Mutations in a minibinder against sporulation protein YabP

The target was sporulation protein YabP, from Bacillota.

Target sequence: MEEKAITHQHKMILNNRHTGNFTGILDVLSFDVNEILLETELGMLHIKGKDLHVNRLNLDKGEVDIDGQVDALNYSQVPGIGKKGGMLGKLFS

Starting binder sequence: SSYMALVALVIPNRANFLNIAANNPNPAVQEELRRLVEERMGALLAEVKRKGEGASPEELAELRAHANREGLAVLKEIDRIQREAAQ

A model of the two together, with the target as the first chain:
């Protein structure tokens, strides 16, 4: 199965900590003015800040645009694909 | 979060969603999206104003969680309608 890899590539462009453009987004799990939670093919992306809003969504292309003041971005591991100590993988095997 | 922060959440989200609707190239889809946003985000704002003034911090937290869920649901419905119209 050879897919169009570009459409699955996770990329982030952040301009002046104010405008963010994201690709490779599988879902928007929640949003609030101080936190947006995105599911990506590579893990969960937590965006923290102030006056955060989603101003464009296209989940067919896996694209999300946001604006506001971005204070932090943090990735966390998606269960079942992590290799941390191998514990989660062993539990599911 | 305070009552004013909760109102400040809903108003810009409504404006952003209306902008998404206006950018759709199909006038019938634009109108469908506009009606969806006006109805659901308008109702949400009215609910927030009615229940939020004078509410306890716990009541405000619950109302904020509700507003976030409703806003997310509307955004995803916008995306669904746009996807189906593009087929």
């Amino acid at each position: 199965m050879e897919e169009k890899a570009i459409t699955h590539q996770h990329k982030m462009i952040l301009n002046n900590r104010h405008t963010g453009n994201f690709t490779g987004i599988l879902d928007v799990l929640s949003f609030d003015v101080n936190e947006i939670l995105l599911e990506t093919e590579l893990g969960m992306l937590h965006i923290k800040g102030k006056d955060l809003h989603v101003n464009r969504l296209n989940l067919d292309k896996g694209e999300v645009d946001i604006d506001g003041q971005v204070d932090a971005l943090n990735y966390s591991q998606v269960p079942g694909i992590g290799k941390k100590g191998g514990m989660l993988g062993k539990l599911f095997s | 979060s305070s009552y004013m922060a909760l109102v400040a959440l809903v108003i810009p989200n409504r404006a952003n969603f209306l902008n998404i609707a206006a950018n759709n190239p199909n006038p019938a889809v634009q109108e469908e999206l506009r009606r969806l946003v006006e109805e659901r985000m308008g109702a949400l704002l009215a609910e927030v104003k009615r229940k939020g003034e004078g509410a306890s911090p716990e009541e405000l937290a619950e109302l904020r969680a509700h507003a976030n869920r409703e806003g997310l649901a509307v955004l995803k419905e916008i995306d669904r309608i746009q996807r189906e119209a593009a087929q």

All structures and binding effects described here were computed rather than measured, and would need experimental confirmation.

1. With the binder mutation D79H, binding was expected to decrease relative to the starting design, which served as the baseline. Asp79, on helix 3, had rested against the target's Leu57. Histidine kept that contact, hydrogen-bonded to the Leu57 backbone and reached neighbouring Asn58. These added contacts did not explain the decline, and Asp79 stayed.

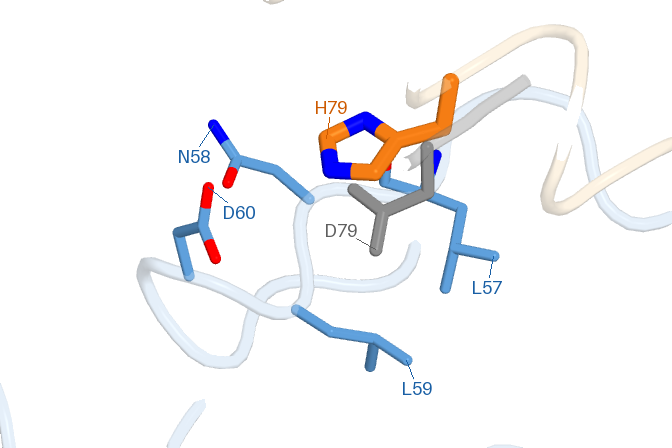
D79H beside target Leu57, Asn58, Leu59 and Asp60, with the old side chain in gray, the new one in orange and the target's residues in blue. Each close-up shows one of several predicted models, with close polar atoms joined by dashes; the description keeps to bonds found in a majority of the models.

2. The short version for L72R was that binding was likely far worse. Leu72, on the binder's helix 3, had lain against Val28, Leu29 and Phe31, hydrophobic residues of a target strand. With arginine, the binder could not be placed reliably, perhaps because a long, charged side chain suited that nonpolar surface poorly.

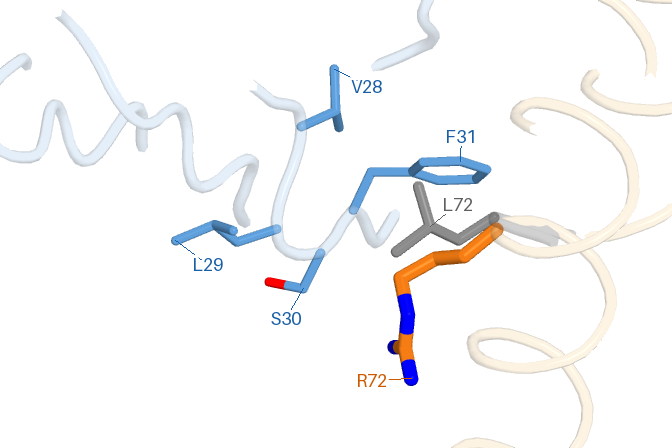
L72R laid onto the baseline's pose, near target Val28, Leu29, Ser30 and Phe31.

3. The L72E candidate's predicted affinity was much lower than the baseline's. Leucine's contacts with the target's Val28, Leu29 and Phe31 gave way to an uncertain binding arrangement. Since both charges had now fared badly, the cost of pulling a charged group away from water was a more plausible problem than its sign.

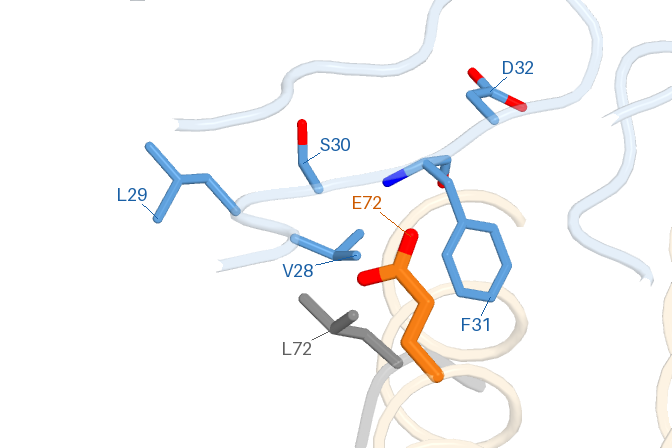
L72E superimposed on the baseline's pose, alongside target residues Val28 through Asp32.

4. The L75Y candidate was expected to bind far more weakly than the baseline. The binder's Leu75, also on helix 3, had nestled among the target's Phe31, Val54 and Leu57, whereas tyrosine yielded no dependable model of the complex. Its larger ring and polar hydroxyl may have been hard to fit into that hydrophobic patch, and leucine was retained.

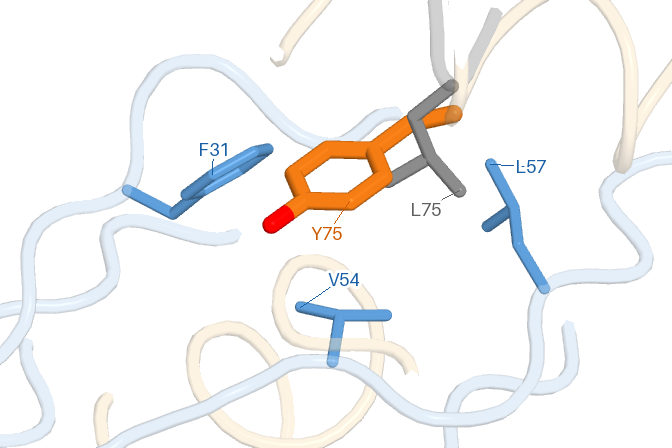
L75Y laid onto the baseline's pose, among target Phe31, Val54 and Leu57.

5. R64T amounted to a predicted downgrade in binding. Arg64, on the binder's helix 3, had formed a salt bridge with the target's Asp32, while the short, neutral threonine made no lasting contact. Losing that pairing of opposite charges probably accounted for the decline, and the baseline kept arginine.

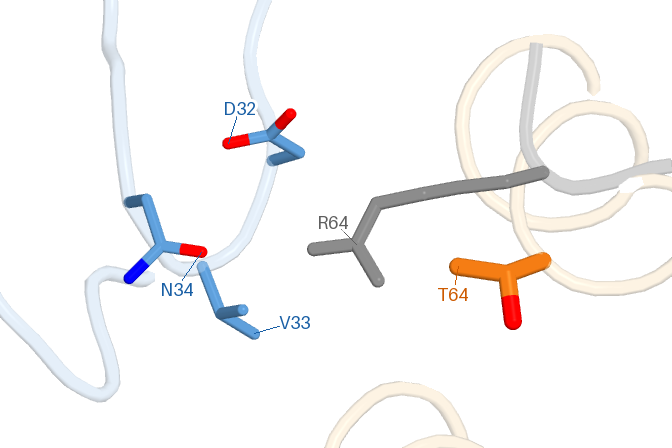
R64T near target Asp32, Val33 and Asn34.

6. For L72W, the predicted outcome was a large loss of affinity. Leucine had fitted against the target's Val28, Leu29 and Phe31, but the tryptophan candidate found no convincing placement. Tryptophan is largely nonpolar, so this suggested that size and shape mattered here as well as charge.

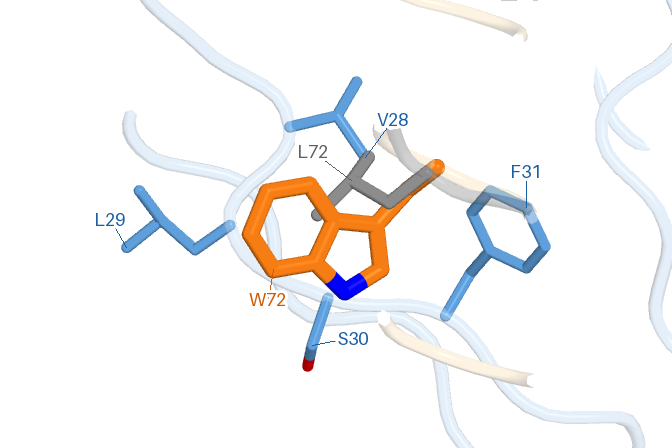
L72W superimposed on the baseline's pose, beside target Val28, Leu29, Ser30 and Phe31.

7. Once L72Y was introduced, binding was expected to fall sharply relative to the baseline. The modelled complex was too uncertain to say what replaced leucine's contacts with the target strand. As with tryptophan, a rigid aromatic ring may have needed more room than the site offered.

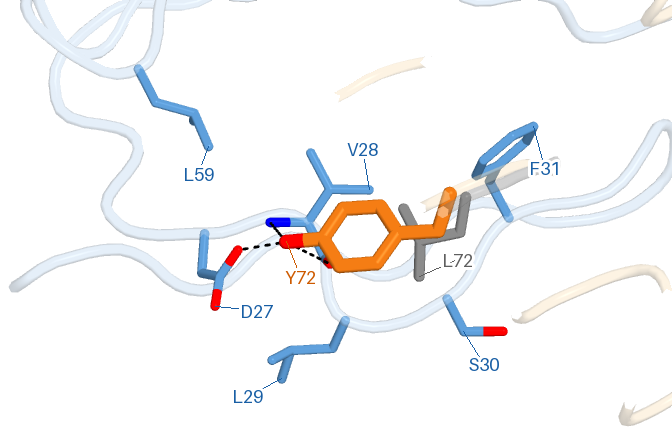
L72Y with target residues Asp27 through Phe31, and Leu59.

8. In brief, L72M likely meant worse binding. Methionine still touched the target's Leu29 and Phe31, but exchanged Val28 for Ser30. Its flexibility may have made it less disruptive than the rings, although its longer chain apparently fitted less well than leucine, which remained in the baseline.

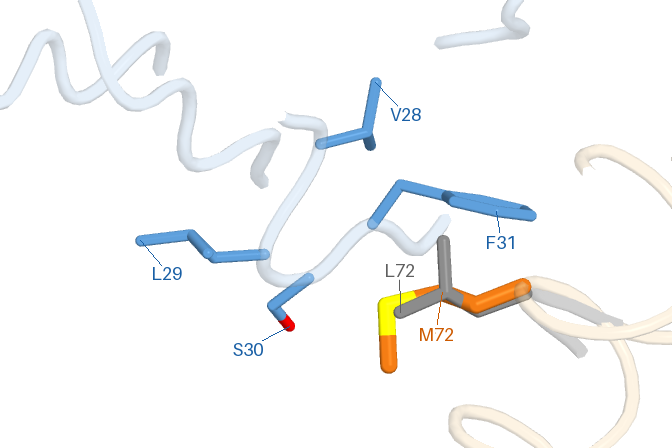
L72M against target Val28, Leu29, Ser30 and Phe31.

9. The K76H candidate's computed affinity was lower than the baseline's. Lys76, on the binder's helix 3, had made a salt bridge with the target's Asp27 and a hydrogen bond to the backbone of its Val28. Histidine offered only a hydrogen bond to Asp27. Being shorter and mostly uncharged, it probably could not replace lysine's reach and electrostatic attraction.

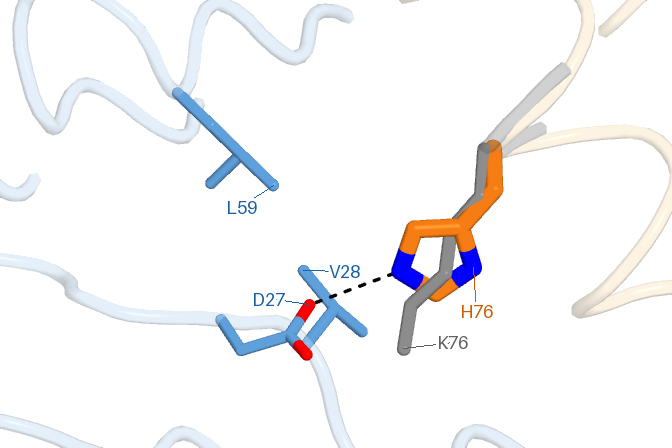
K76H near target Asp27, Val28 and Leu59.

10. The Q82M candidate was expected to bind about as tightly as the baseline. Neither glutamine nor methionine at this helix 3 position stayed in touch with the target, which plausibly explained why the change in polarity mattered so little. The mutation was not carried forward.

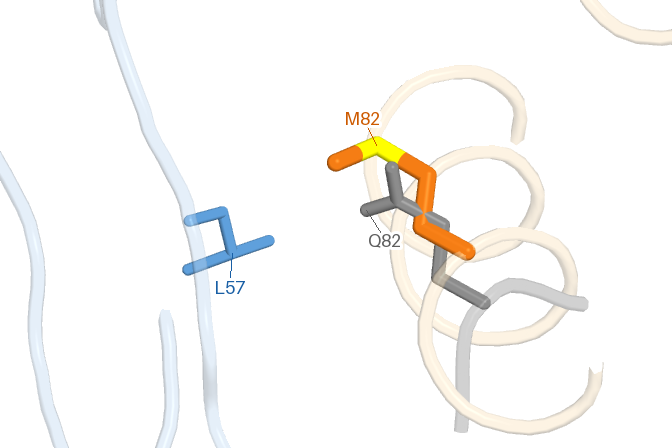
Q82M shown with target Leu57.

11. N13Y amounted to a large predicted upgrade in binding, and this candidate became the baseline. Asn13, on the binder's helix 1, had touched only the target's Phe31. Tyrosine kept that contact and extended to the target's Val33 and His53, although the binder's Leu9 lost contact with target Asp32. The broad ring probably covered surface that the small amide had left exposed.

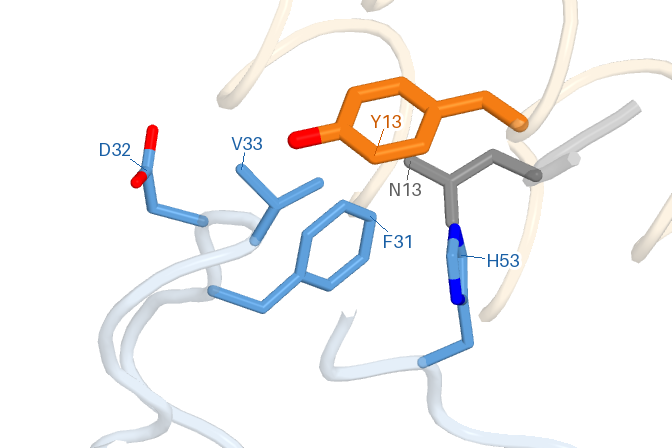
N13Y beside target Phe31, Asp32, Val33 and His53.

12. For L72V, the predicted outcome was a gain of affinity, and Val72 joined Tyr13 in the baseline. In the preceding baseline, Leu72 had touched the target's Val28 and Phe31; valine met Ser30 and Phe31 instead. Elsewhere on the binder, Pro12 reached target Val33, Tyr13 hydrogen-bonded to the backbone of target Phe31, and Asn68 left target Asp32 for a hydrogen bond with Ser30. A smaller hydrophobic side chain may have let the helices settle more favorably against the strand.

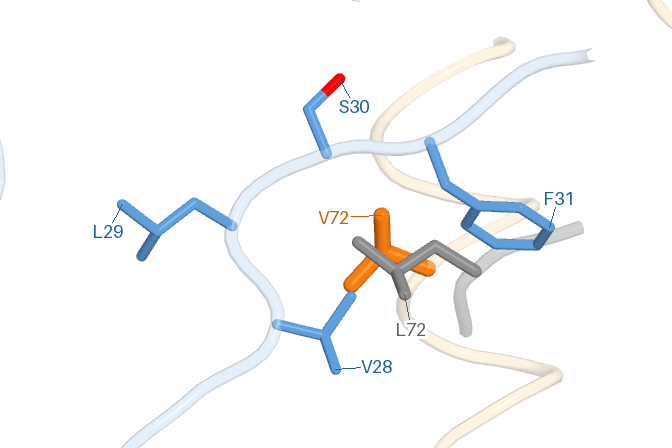
L72V against target Val28, Leu29, Ser30 and Phe31.

13. With N16L in place, binding was expected to decrease greatly relative to the baseline. Asn16, on the binder's helix 1, had leaned on the target's His53 and hydrogen-bonded to its Val54 backbone. Leucine kept the His53 contact but had no polar side-chain group for the bond. Among other shifts, binder Tyr13 lost its bond to target Phe31, and binder Ile20 parted from target Asn55. The site seemed to need a precisely placed polar group.

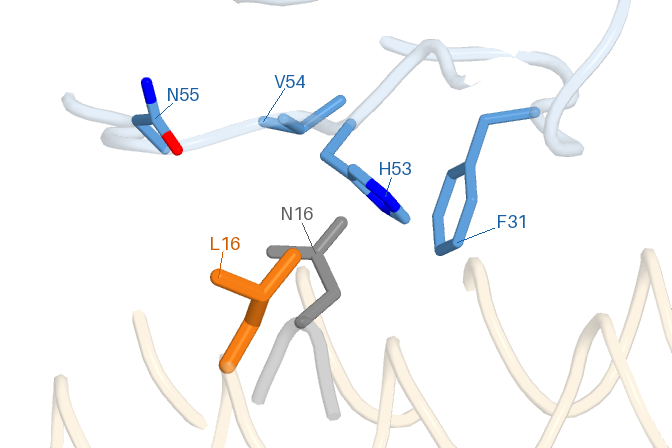
N16L near target Phe31, His53, Val54 and Asn55.

14. The short version for V72M was that binding was likely much worse. Valine had sat against the target's Ser30 and Phe31, whereas methionine left the binder's position unresolved. Methionine had now trailed both leucine and valine, consistent with a preference for a compact, branched side chain.

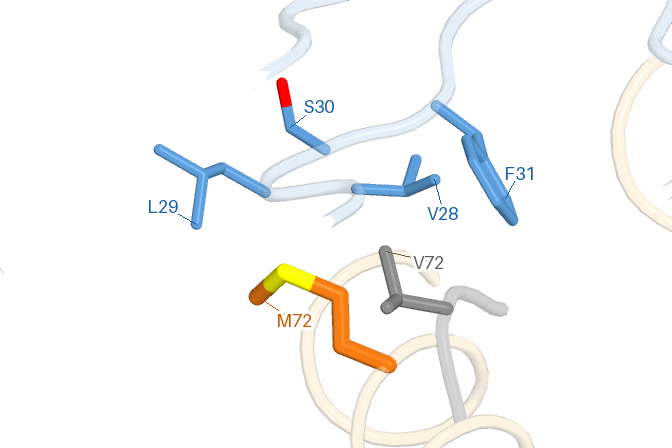
V72M beside target Val28, Leu29, Ser30 and Phe31.

15. The N19M candidate's modelled affinity seemed about the same as the baseline's. Asn19, on the binder's helix 1, had only grazed the target's Asn55, and methionine made no persistent contact. A salt bridge appeared between binder Arg83 and target Asp60 without evident net benefit, and the baseline stood.

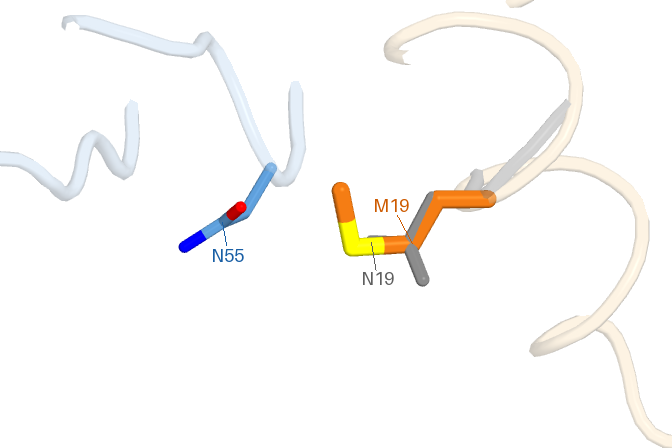
N19M shown with target Asn55.

16. The N16Q candidate was expected to bind much more weakly than the baseline. Like asparagine, glutamine touched the target's His53 and hydrogen-bonded to its Val54 backbone, so the contacts did not explain the result. One possibility was that the extra methylene group allowed the same bond only in a strained geometry.

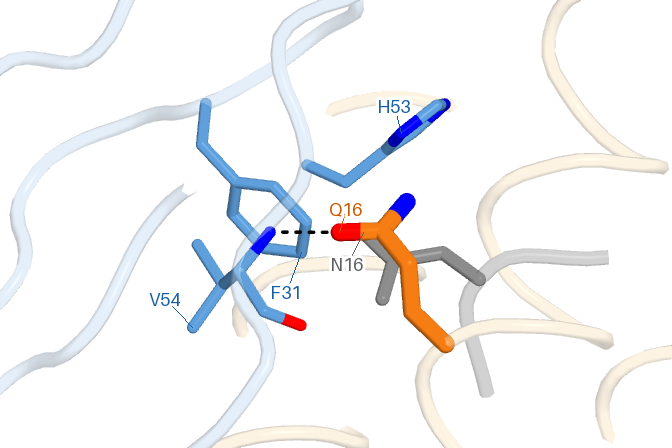
N16Q near target Phe31, His53 and Val54.

17. N19S was predicted to be a roughly neutral mutation for binding and was not kept. Serine gave up asparagine's faint contact with the target's Asn55, and the salt bridge between binder Arg83 and target Asp60 appeared again. With both a small polar and a longer nonpolar replacement tolerated, position 19 seemed to contribute little.

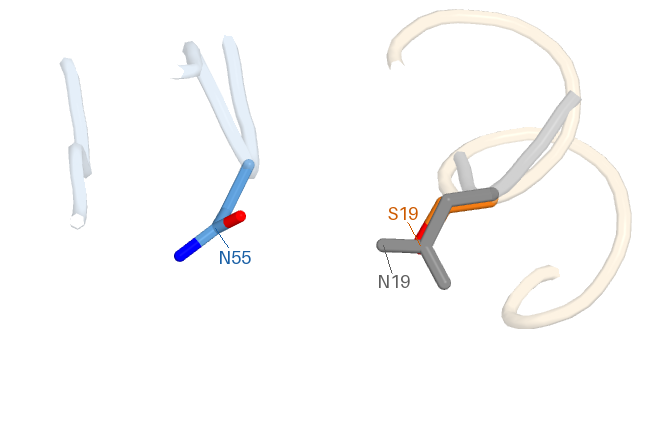
N19S shown with target Asn55.

18. For P12Y, the prediction was a gain of affinity, and the candidate became the baseline. Pro12, on the binder's helix 1, had touched only the target's Val33. Tyrosine spread across target Phe31, Asp32, Val33 and His53 and hydrogen-bonded to the backbones of Asp32 and Leu52. Binder Leu75 also reached target Val28, while binder Asn68 lost its bond to target Ser30. The ring and hydroxyl probably both helped, and removing proline may also have steadied the helix.

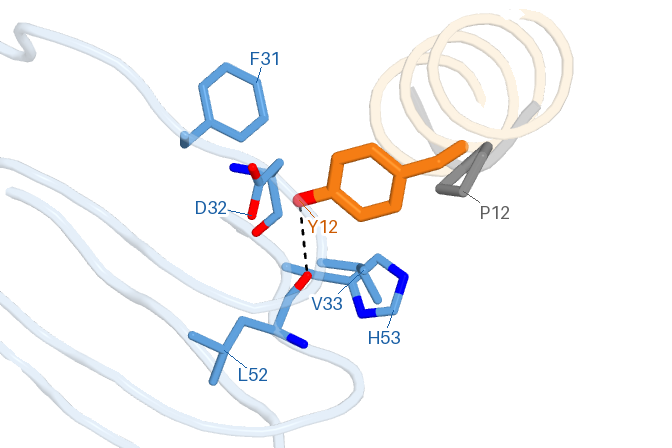
P12Y among target Phe31, Asp32, Val33, Leu52 and His53.

19. Once Y12K was introduced, binding was expected to drop steeply relative to the baseline. Lysine still touched the target's Val33 and formed a salt bridge with its Asp51, but lost tyrosine's other contacts, including the backbone hydrogen bonds. On helix 3, Lys76 gained a bond to the target's Val28 backbone, while Leu75 lost target Phe31, and Asp79 and Arg83 lost target Asn58. The new charge pair apparently could not make up for the ring's broad fit, and Tyr12 stayed.

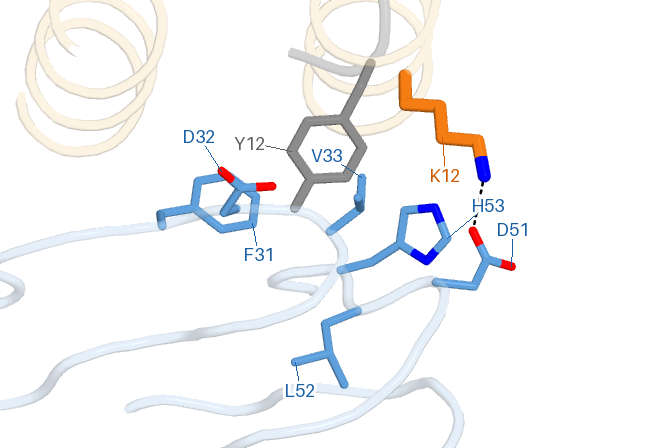
Y12K among target Phe31, Asp32, Val33, Asp51, Leu52 and His53.

The best design overall was candidate 18, which carried N13Y, L72V and P12Y. It was predicted to bind far better than the starting design, and its interface was modelled with confidence.

Final binder sequence: SSYMALVALVIYYRANFLNIAANNPNPAVQEELRRLVEERMGALLAEVKRKGEGASPEELAELRAHANREGVAVLKEIDRIQREAAQ

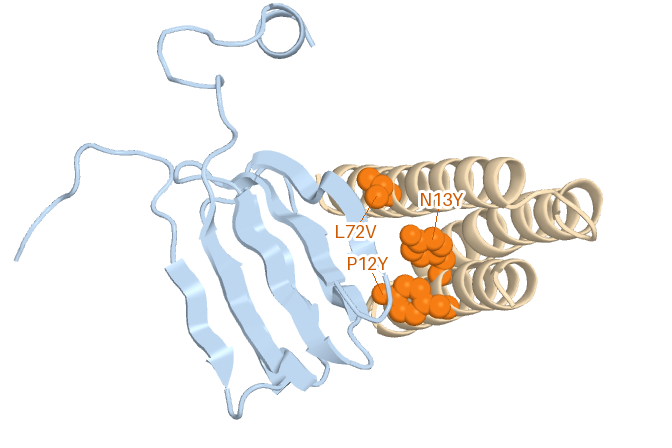
The whole final complex, with the target in pale blue, the binder in pale orange and the side chains that differ from the start as orange spheres.

Taken together, the predictions favored a binder that surrounded the target's Phe31 and hydrogen-bonded to the nearby backbone. On helix 1, this meant tyrosines at positions 12 and 13, supported by Phe17 against target Phe31 and Ile20 against target Asn55, although those last two binder positions were never varied. Position 16 called for asparagine, bonded to the target's Val54 backbone; even the closely related glutamine was a poor substitute.

On helix 3, the predictions favored modestly sized hydrophobic residues in the middle, valine at 72 and leucine at 75, flanked by Arg64 and Lys76 as positive partners for the target's Asp32 and Asp27. The binder's Asp79 and Arg83 extended the interface along target Leu57 to Asp60, while binder positions 19 and 82 were indifferent to the mutations tried. The changes to avoid, by these predictions, were charged, aromatic or long side chains at 72, tyrosine at 75, histidine at 79, lysine at 12, leucine or glutamine at 16, and loss of the long, positive side chains at 64 and 76.